Nanobody Design Against a Pseudomonas Hpt Domain-Containing Protein

Target, an Hpt domain-containing protein from Pseudomonas: MKAPWVSGLERSAPDRPDAPGSFQLSAEDKRVLTHMFLETSHEDLQLLECALLGAQPGEVLHRVHRLHGAALTAGATPMLAELESFERVLREAAHIPTDSQERLIRLRQQLAQYQQR

Starting nanobody binder, numbered sequentially rather than by an antibody scheme: QVKLEESGGGLVQAGRSLRLSCAASEHLSSLKAMGWFRQAPGKERESVAVIYISDGAASYADSVKGRFTISRDNAKKTLYLQMNSLKPEDTAVYYCAAVQLGSTKWSSWGQGTQVTVSS

Modelled complex:
């Protein structure tokens, strides 16, 4: 049975660069995108914890979905695997999984490792 | 454990505003998060708003988004809930709560303040 709060969060086309006039990523462009990934992901992880503490399953799924898309774009492979698993469980569960805080701890560690690479 | 005391509740007409305060017994920087919860008669207690103390990141229940704002004032050791465009459905006892640094559990609770919204 699919959890009722997931009906509006079907997987959609990812947000891709929409600049058809540029097919090149300079080293500076990659550095800027990495910085944006780190900043937005730190913010989304804080908002994810707020949603977990508030027992707000729709907001939890929203934040996990955003992090999933960002990790995909950034090639953050350990985070991507964790986020794929977390999003799948959230879409199938009737409640926030009991291991969600442990998953959040792992995601924070994985982001920190990505930043150090 | 931090001690929490709510104030600012009362009787108010629908469409009006009310601001709740929660005084903490210690500096808020010792806390990870604070929140407002509410419980209407015959219903389970529900989360209203949560704020992360370090950077002010906040999350809201869908039923209050756009109407309620959670904030804190570190100097006054106080958490606030600004409640605008109040509806009779907002009638409840409102509780302030806190999570300690290093925890994931709501371990400190105020005694509650009644908010009654008349039509």
């Amino acid at each position: 049975m699919k959890a009722p709060w997931v009906s509006g969060l079907e997987r959609s086309a990812p947000d891709r660069p929409d600049a058809p006039g540029s097919f090149q990523l300079s080293a500076e462009d990659k550095r800027v995108l990495t910085h944006m990934f780190l900043e937005t992901s730190h913010e989304d992880l804080q908002l994810l914890e707020c949603a977990l503490l508030g027992a707000q399953p729709g907001e939890v799924l929203h934040r996990v979905h955003r992090l999933h898309g960002a990790a995909l774009t950034a090639g953050a492979t350990p985070m991507l695997a964790e986020l794929e698993s977390f999003e799948r469980v959230l879409r199938e569960a009737a409640h926030i999984p009991t291991d969600s805080q442990e998953r959040l701890i792992r995601l924070r560690q994985q982001l920190a490792q990505y930043q150090q690479r | 454990q931090v001690k929490l005391e709510e104030s600012g509740g009362g009787l108010v007409q629908a469409g009006r505003s009310l601001r709740l305060s929660c005084a903490a017994s210690e500096h808020l920087s010792s806390l990870k998060a604070m929140g407002w919860f509410r419980q209407a008669p015959g219903k389970e207690r529900e989360s209203v708003a949560v704020i992360y103390i370090s950077d002010g990141a906040a999350s809201y229940a869908d039923s209050v988004k756009g109407r309620f704002t959670i904030s804190r004032d570190n100097a006054k050791k106080t958490l606030y809930l600004q409640m605008n465009s109040l509806k009779p459905e907002d009638t409840a006892v409102y509780y302030c709560a806190a999570v300690q640094l290093g925890s994931t559990k709501w371990s400190s609770w105020g005694q509650g303040t009644q908010v009654t919204v008349s039509s």

All structures and changes in binding described here are computed predictions, unconfirmed by measurement.

Trial 1. Problem: The binder's Lys32 forms a salt bridge with target Glu49, its Tyr52 lies against target Gln46, Glu49 and Cys50, and its Ser59 hydrogen-bonds to target Gln56. What happens with glutamate, proline and arginine in their respective places? Solution: Computed binding goes down sharply, and no reliable pose emerges. Facing Glu49 with a like charge is one plausible cause.

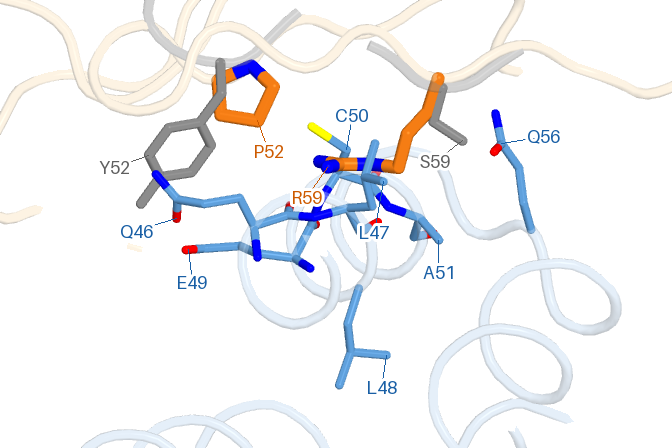
Binder Arg59 and Pro52 overlaid on the earlier pose near target Glu49, Cys50 and Gln56, with old side chains gray, new ones orange and target residues blue. These views use one predicted model apiece and draw its polar contacts as dashes; only those that persist from model to model count as bonds in the text.

Trial 2. Problem: The binder's Lys32 and Tyr52 both engage target Glu49, while its Ala57 rests on target Leu47. How do tyrosine at 32, arginine at 52 and serine at 57 fare? Solution: The variant ranks far lower, with no dependable placement. Arginine apparently cannot make up for the lost lysine and ring in this combination.

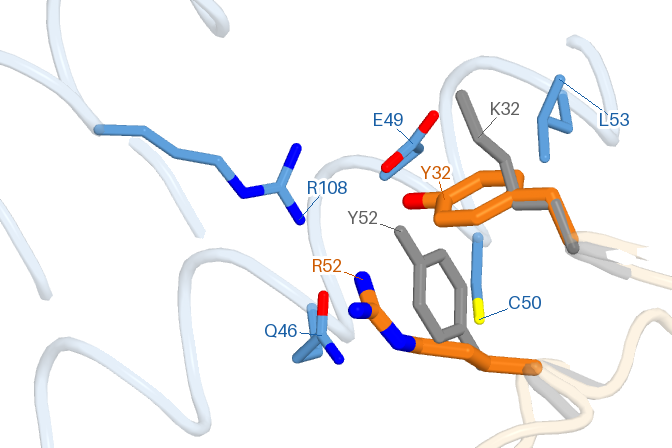
Binder Arg52 and Tyr32 overlaid on the earlier pose near target Glu49 and Arg108.

Trial 3. Problem: What follows from tryptophan in place of the binder's Ala33, asparagine in place of Ser59 and leucine in place of Thr104? The originals respectively graze target Leu53, contact Cys50 and Gln56, and rest on Gln101. Solution: The modelled interface deteriorates greatly, leaving the pose uncertain. Tryptophan may not fit an alanine's space.

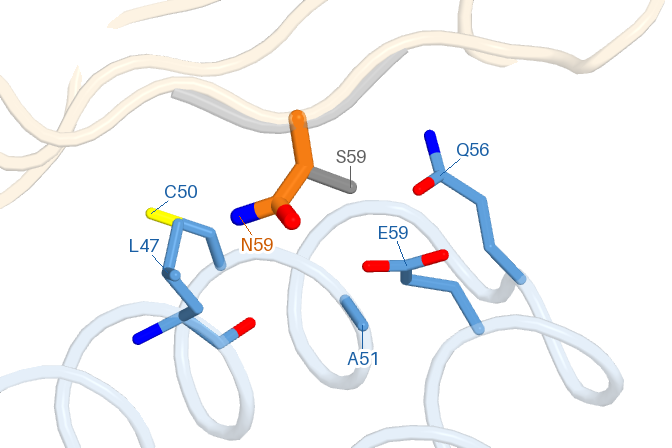
Binder Asn59 overlaid on the earlier pose near target Cys50 and Gln56.

Trial 4. Problem: In the binder's CDR2 loop, Tyr52 covers target Gln46, Glu49 and Cys50, Asp55 hydrogen-bonds to Gln46, and Ala57 meets Leu47. What do alanine, leucine and isoleucine, respectively, do here? Solution: The design ranks far worse and lacks a credible pose. Losing the ring's packing and two hydrogen-bonding side chains is a likely explanation.

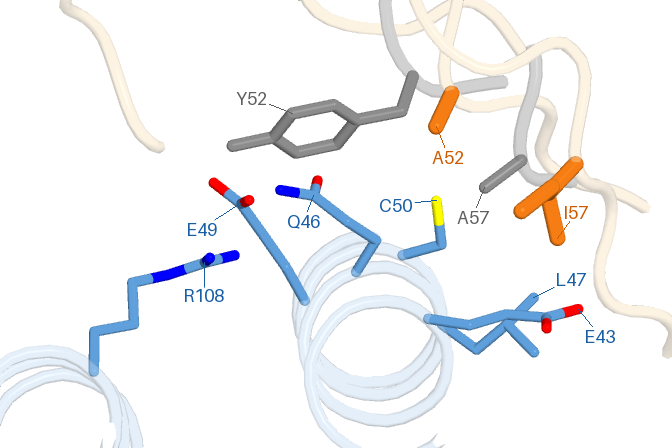
Binder Ala52 and Ile57 near target Gln46, Leu47 and Glu49.

Trial 5. Problem: The binder's Ala57 touches target Leu47, and its Thr104 touches target Gln101. What comes of serine at 57 with glycine at 104? Solution: Computed binding falls steeply, without a trustworthy pose. Glycine offers Gln101 no side chain and may loosen the CDR3 loop.

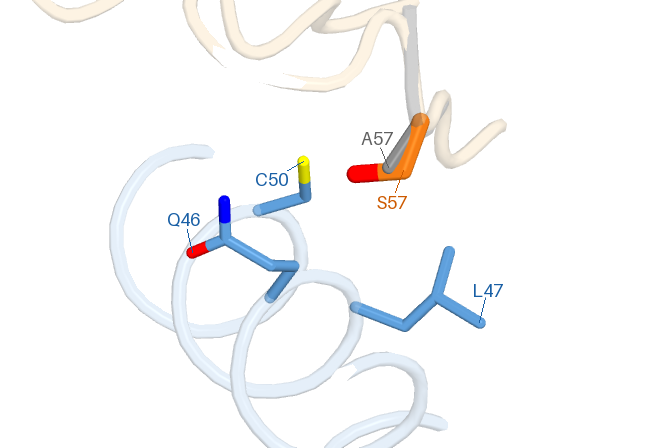
Binder Ser57 overlaid on the earlier pose near target Leu47.

Trial 6. Problem: What about serine in place of the binder's Ala57, valine in place of Ser59 and isoleucine in place of Thr104? The originals contact target Leu47, Cys50 with Gln56, and Gln101, respectively. Solution: This design ranks higher and becomes the current lead. Ser57 and Ile104 keep their partners, while Val59 gives up the Gln56 hydrogen bond and packs against Cys50 and Glu59. Added nonpolar surface seems to outweigh that loss, even though the binder's Asp55 also loses its bond to Gln46 and its Val50 leaves Leu53. Ser57 is evidently tolerated, which casts suspicion on glycine in trial 5.

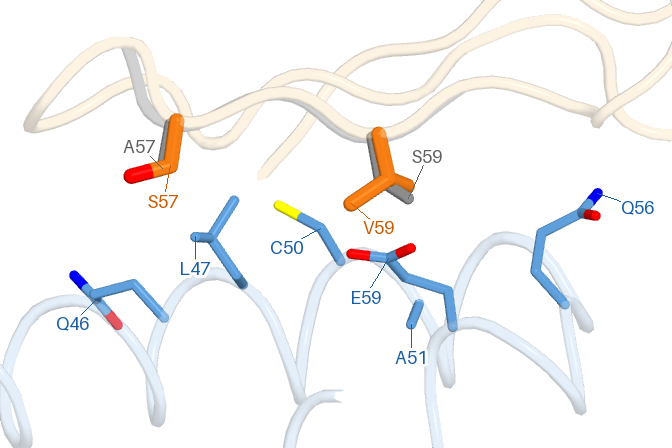
Binder Val59 and Ser57 near target Leu47, Cys50 and Glu59.

Trial 7. Problem: The current lead's Val99 brushes target Leu53, and its Ile104 lies on target Gln101. How does it respond to methionine at 99 and histidine at 104? Solution: It ranks much lower, and its position becomes unclear. Crowding near Leu53 or a polar ring at 104 could be responsible.

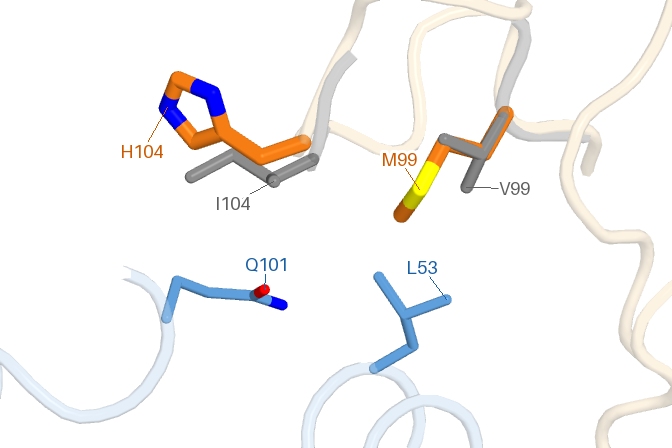
Binder His104 and Met99 overlaid on the earlier pose near target Leu53 and Gln101.

Trial 8. Problem: The current lead's Tyr52 hydrogen-bonds to target Gln46 and Glu49, its Ala58 skims Leu47, and its Ile104 meets Gln101. What do phenylalanine, serine and methionine, respectively, bring? Solution: Computed binding goes down. Phe52 loses the hydrogen bonds but reaches target Leu53, Met104 adds Glu49 and Leu53, and Ser58 stays marginal. With contacts both gained and lost, the cause is unclear.

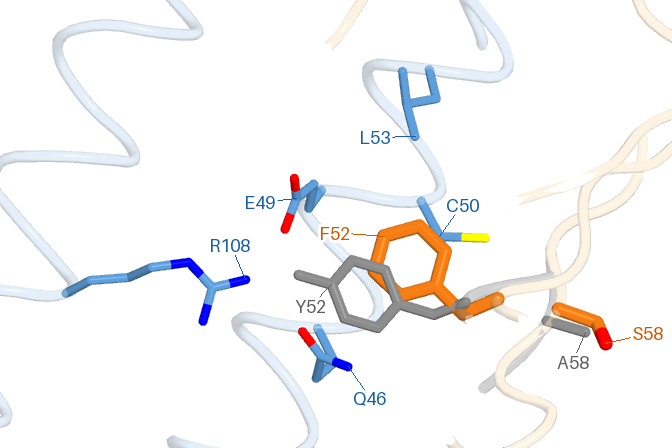
Binder Phe52 and Ser58 near target Gln46, Glu49 and Leu53.

Trial 9. Problem: The binder's Ala33 and Val99 lightly touch target Leu53, and its Val50 sits on target Cys50. What results from phenylalanine at 33, histidine at 50 and aspartate at 99? Solution: The modelled interface deteriorates badly, with no convincing pose. Two rings and a charge probably suit this compact nonpolar patch poorly.

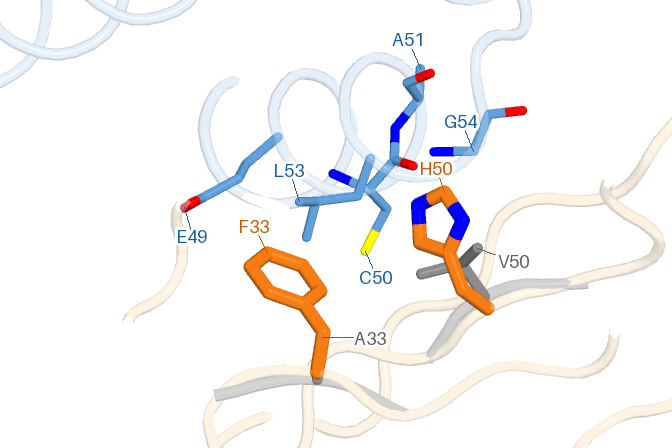
Binder His50 and Phe33 overlaid on the earlier pose near target Cys50 and Leu53.

Trial 10. Problem: What is the effect of tryptophan in place of the binder's Tyr52, which spans target Gln46, Glu49 and Cys50, and isoleucine in place of Val59, which contacts target Cys50 and Glu59? Solution: The variant ranks far worse and cannot be placed reliably. Both replacements add bulk beside Cys50, where room may be limited.

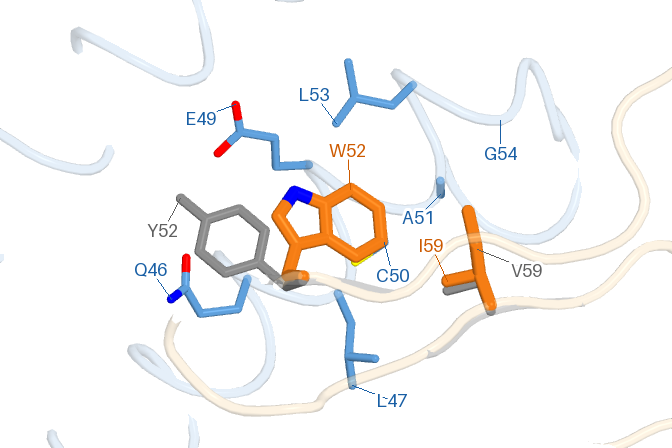
Binder Trp52 and Ile59 overlaid on the earlier pose near target Glu49 and Cys50.

Trial 11. Problem: The binder's Tyr52 hydrogen-bonds to target Gln46 and Glu49, while its Ser54 and Asp55 only graze Gln46. How do methionine, isoleucine and asparagine, respectively, compare? Solution: The modelled interface improves, making this the current lead. Met52 lies across target Glu49, Cys50 and Leu53, the binder's Val59 gains Ala51, and Ile54 and Asn55 remain peripheral. A flexible nonpolar chain may fit this helix well enough to make tyrosine's hydrogen bonds dispensable.

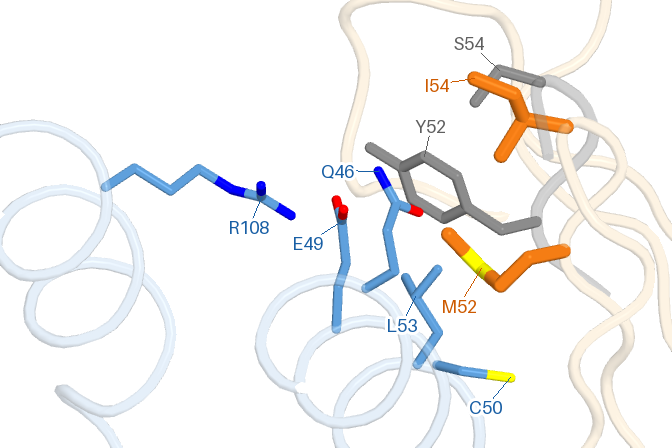
Binder Met52 and Ile54 near target Gln46, Cys50 and Leu53.

Trial 12. Problem: The current lead's Met52 covers target Glu49, Cys50 and Leu53, its Ser57 meets Leu47, and its Ile104 meets Gln101. What happens with asparagine, isoleucine and alanine, respectively? Solution: Computed binding drops a long way. Asn52 scarcely reaches Cys50, although Ile57 adds Gln46 and Ala104 retains Gln101. The lost packing at 52 is a likely contributor.

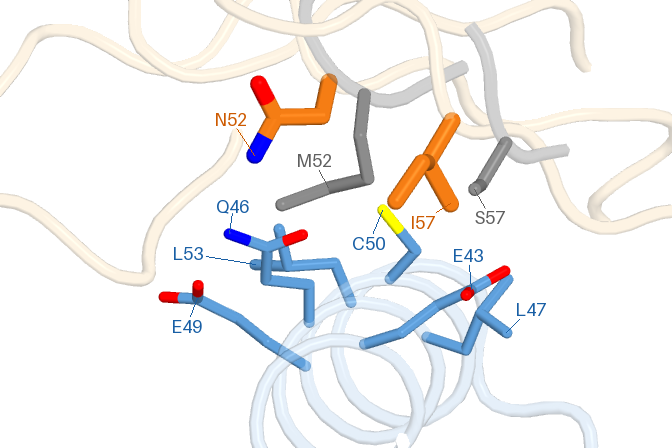
Binder Ile57 and Asn52 near target Gln46, Leu47 and Cys50.

Trial 13. Problem: The binder's Val50 now nestles against target Cys50, Leu53 and Gly54, and its Ile54 skims Gln46. What follows from leucine at 50 and tyrosine at 54? Solution: The design ranks much lower, with no reliable pose. Like histidine earlier, leucine may overfill the space at 50, though tyrosine could share the blame.

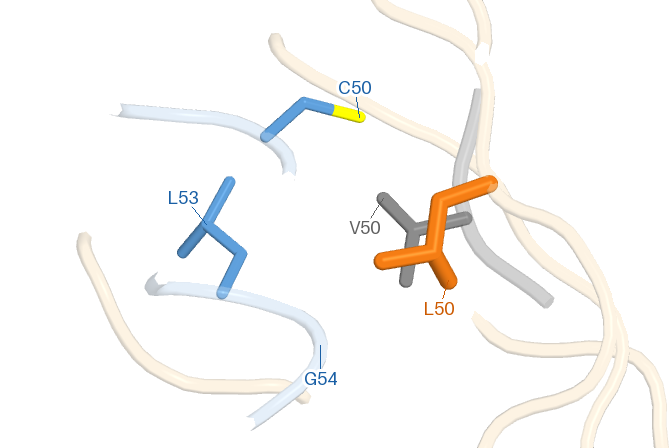
Binder Leu50 near target Cys50, Leu53 and Gly54.

Trial 14. Problem: What about arginine in place of the binder's Met52, with serine in place of both Ile54 and Val59? Met52 covers target Glu49, Cys50 and Leu53, Ile54 brushes Gln46, and Val59 contacts Cys50, Ala51 and Glu59. Solution: The modelled interface deteriorates sharply. Arg52 forms a salt bridge with Glu49 but approaches the target's positive Arg108. Ser54 has no lasting contact, and Ser59 regains the Gln56 hydrogen bond but packs less widely. Repulsion and lost packing probably outweigh the polar gains.

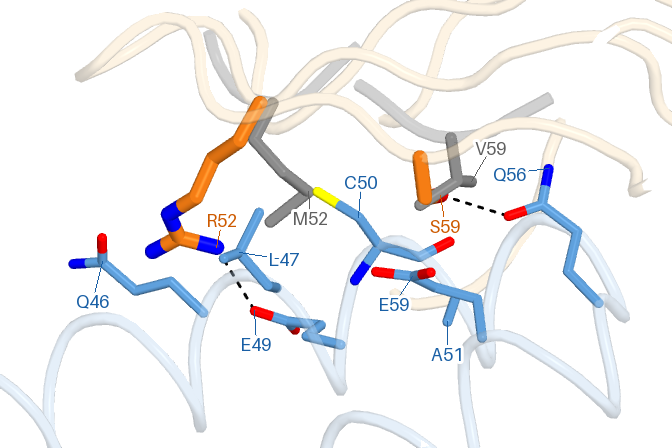
Binder Ser59 and Arg52 near target Glu49, Cys50 and Gln56.

Trial 15. Problem: The binder's Met52 rests on target Glu49, Cys50 and Leu53, and its Asn55 hardly reaches Gln46. How do leucine at 52 and aspartate at 55 fare? Solution: Computed binding goes up, and this becomes the current lead. Leu52 packs against Gln46, Glu49 and Cys50, and Asp55 hydrogen-bonds to Gln46. The binder's Ser47 gains a hydrogen bond to target Gln56, while its Val59 takes over Leu47 from Ser57 and releases Ala51. Leucine may keep nonpolar cover while letting aspartate reach its partner, but neither replacement is tested alone.

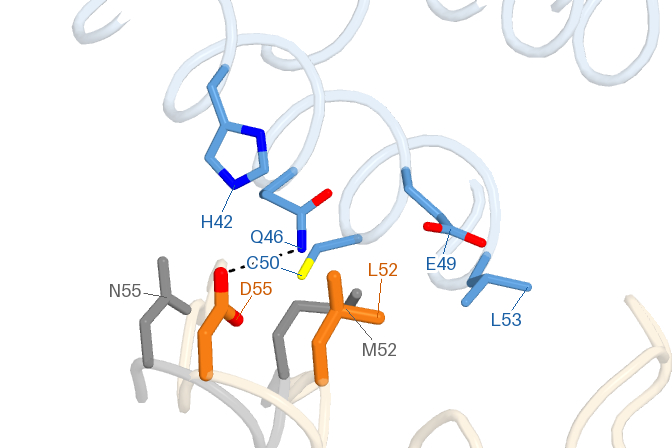
Binder Leu52 and Asp55 near target Gln46, Glu49 and Cys50.

Trial 16. Problem: The current lead's Leu52 contacts target Gln46, Glu49 and Cys50, its Val59 contacts Leu47, Cys50 and Glu59, and its Ile104 contacts Gln101. What do arginine, serine and glycine, respectively, do? Solution: The variant ranks far lower. Arg52 again pairs with Glu49 close to target Arg108, Ser59 trades packing for the Gln56 bond, and Gly104 leaves Gln101. The likely costs echo trials 5 and 14.

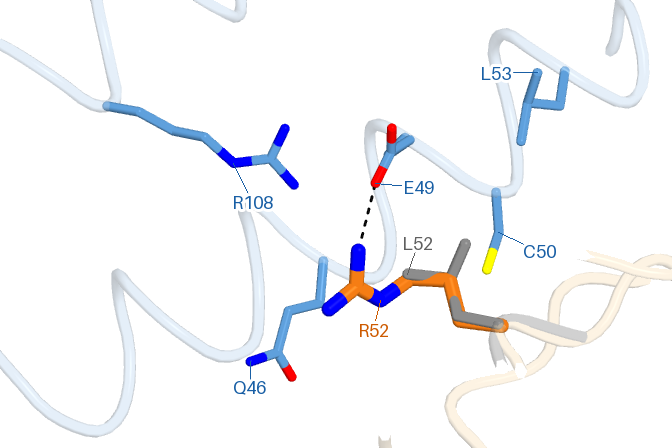
Binder Arg52 near target Glu49 and Arg108.

Trial 17. Problem: The binder's Leu52 lies on target Gln46, Glu49 and Cys50, while its Ile54 and Ser57 lightly touch Gln46 and its surroundings. What comes of phenylalanine at both 52 and 54, with aspartate at 57? Solution: Computed binding goes down greatly, and the pose is uncertain. Phe52 allowed a pose in trial 8, so the second ring or the new charge may contribute.

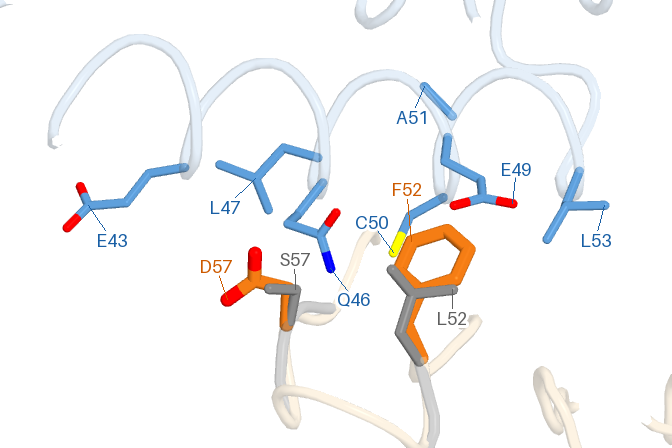
Binder Phe52 and Asp57 overlaid on the earlier pose near target Gln46, Leu47 and Glu49.

The best design is that of trial 15, carrying Leu52, Ile54, Ser57, Val59 and Ile104. It ranks far higher than the start, and its interface is confidently predicted.

Final sequence: QVKLEESGGGLVQAGRSLRLSCAASEHLSSLKAMGWFRQAPGKERESVAVILIIDGSAVYADSVKGRFTISRDNAKKTLYLQMNSLKPEDTAVYYCAAVQLGSIKWSSWGQGTQVTVSS

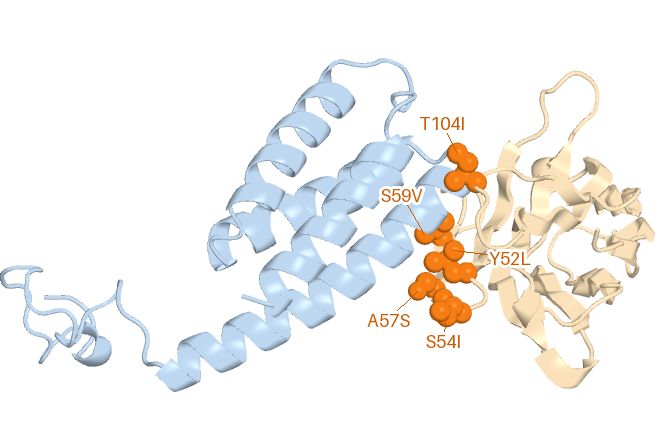
The final complex, with the target pale blue, the binder pale orange and side chains that differ from the start as orange spheres.

The predictions favor compact nonpolar cover of the target helix around Cys50: valine at binder positions 50 and 59, and leucine or, less so, methionine at 52. In CDR3, they favor isoleucine at 104 against target Gln101, with Trp106 packing on target Leu53 and hydrogen-bonding to its backbone. Polar contacts surround this core. The binder's Lys32 and Lys65 form salt bridges with target Glu49 and Glu59, its Asp55 hydrogen-bonds to Gln46, and its Ser47 to Gln56 and the Gly54 backbone.

The predictions disfavor arginine at binder position 52, near target Arg108, as well as very small or short polar residues there. They also weigh against extra bulk at 33, 50 and 59, glycine at 104, and exchanging Val59's packing for a hydrogen bond. Every trial combines replacements, so these preferences for individual positions remain inferences.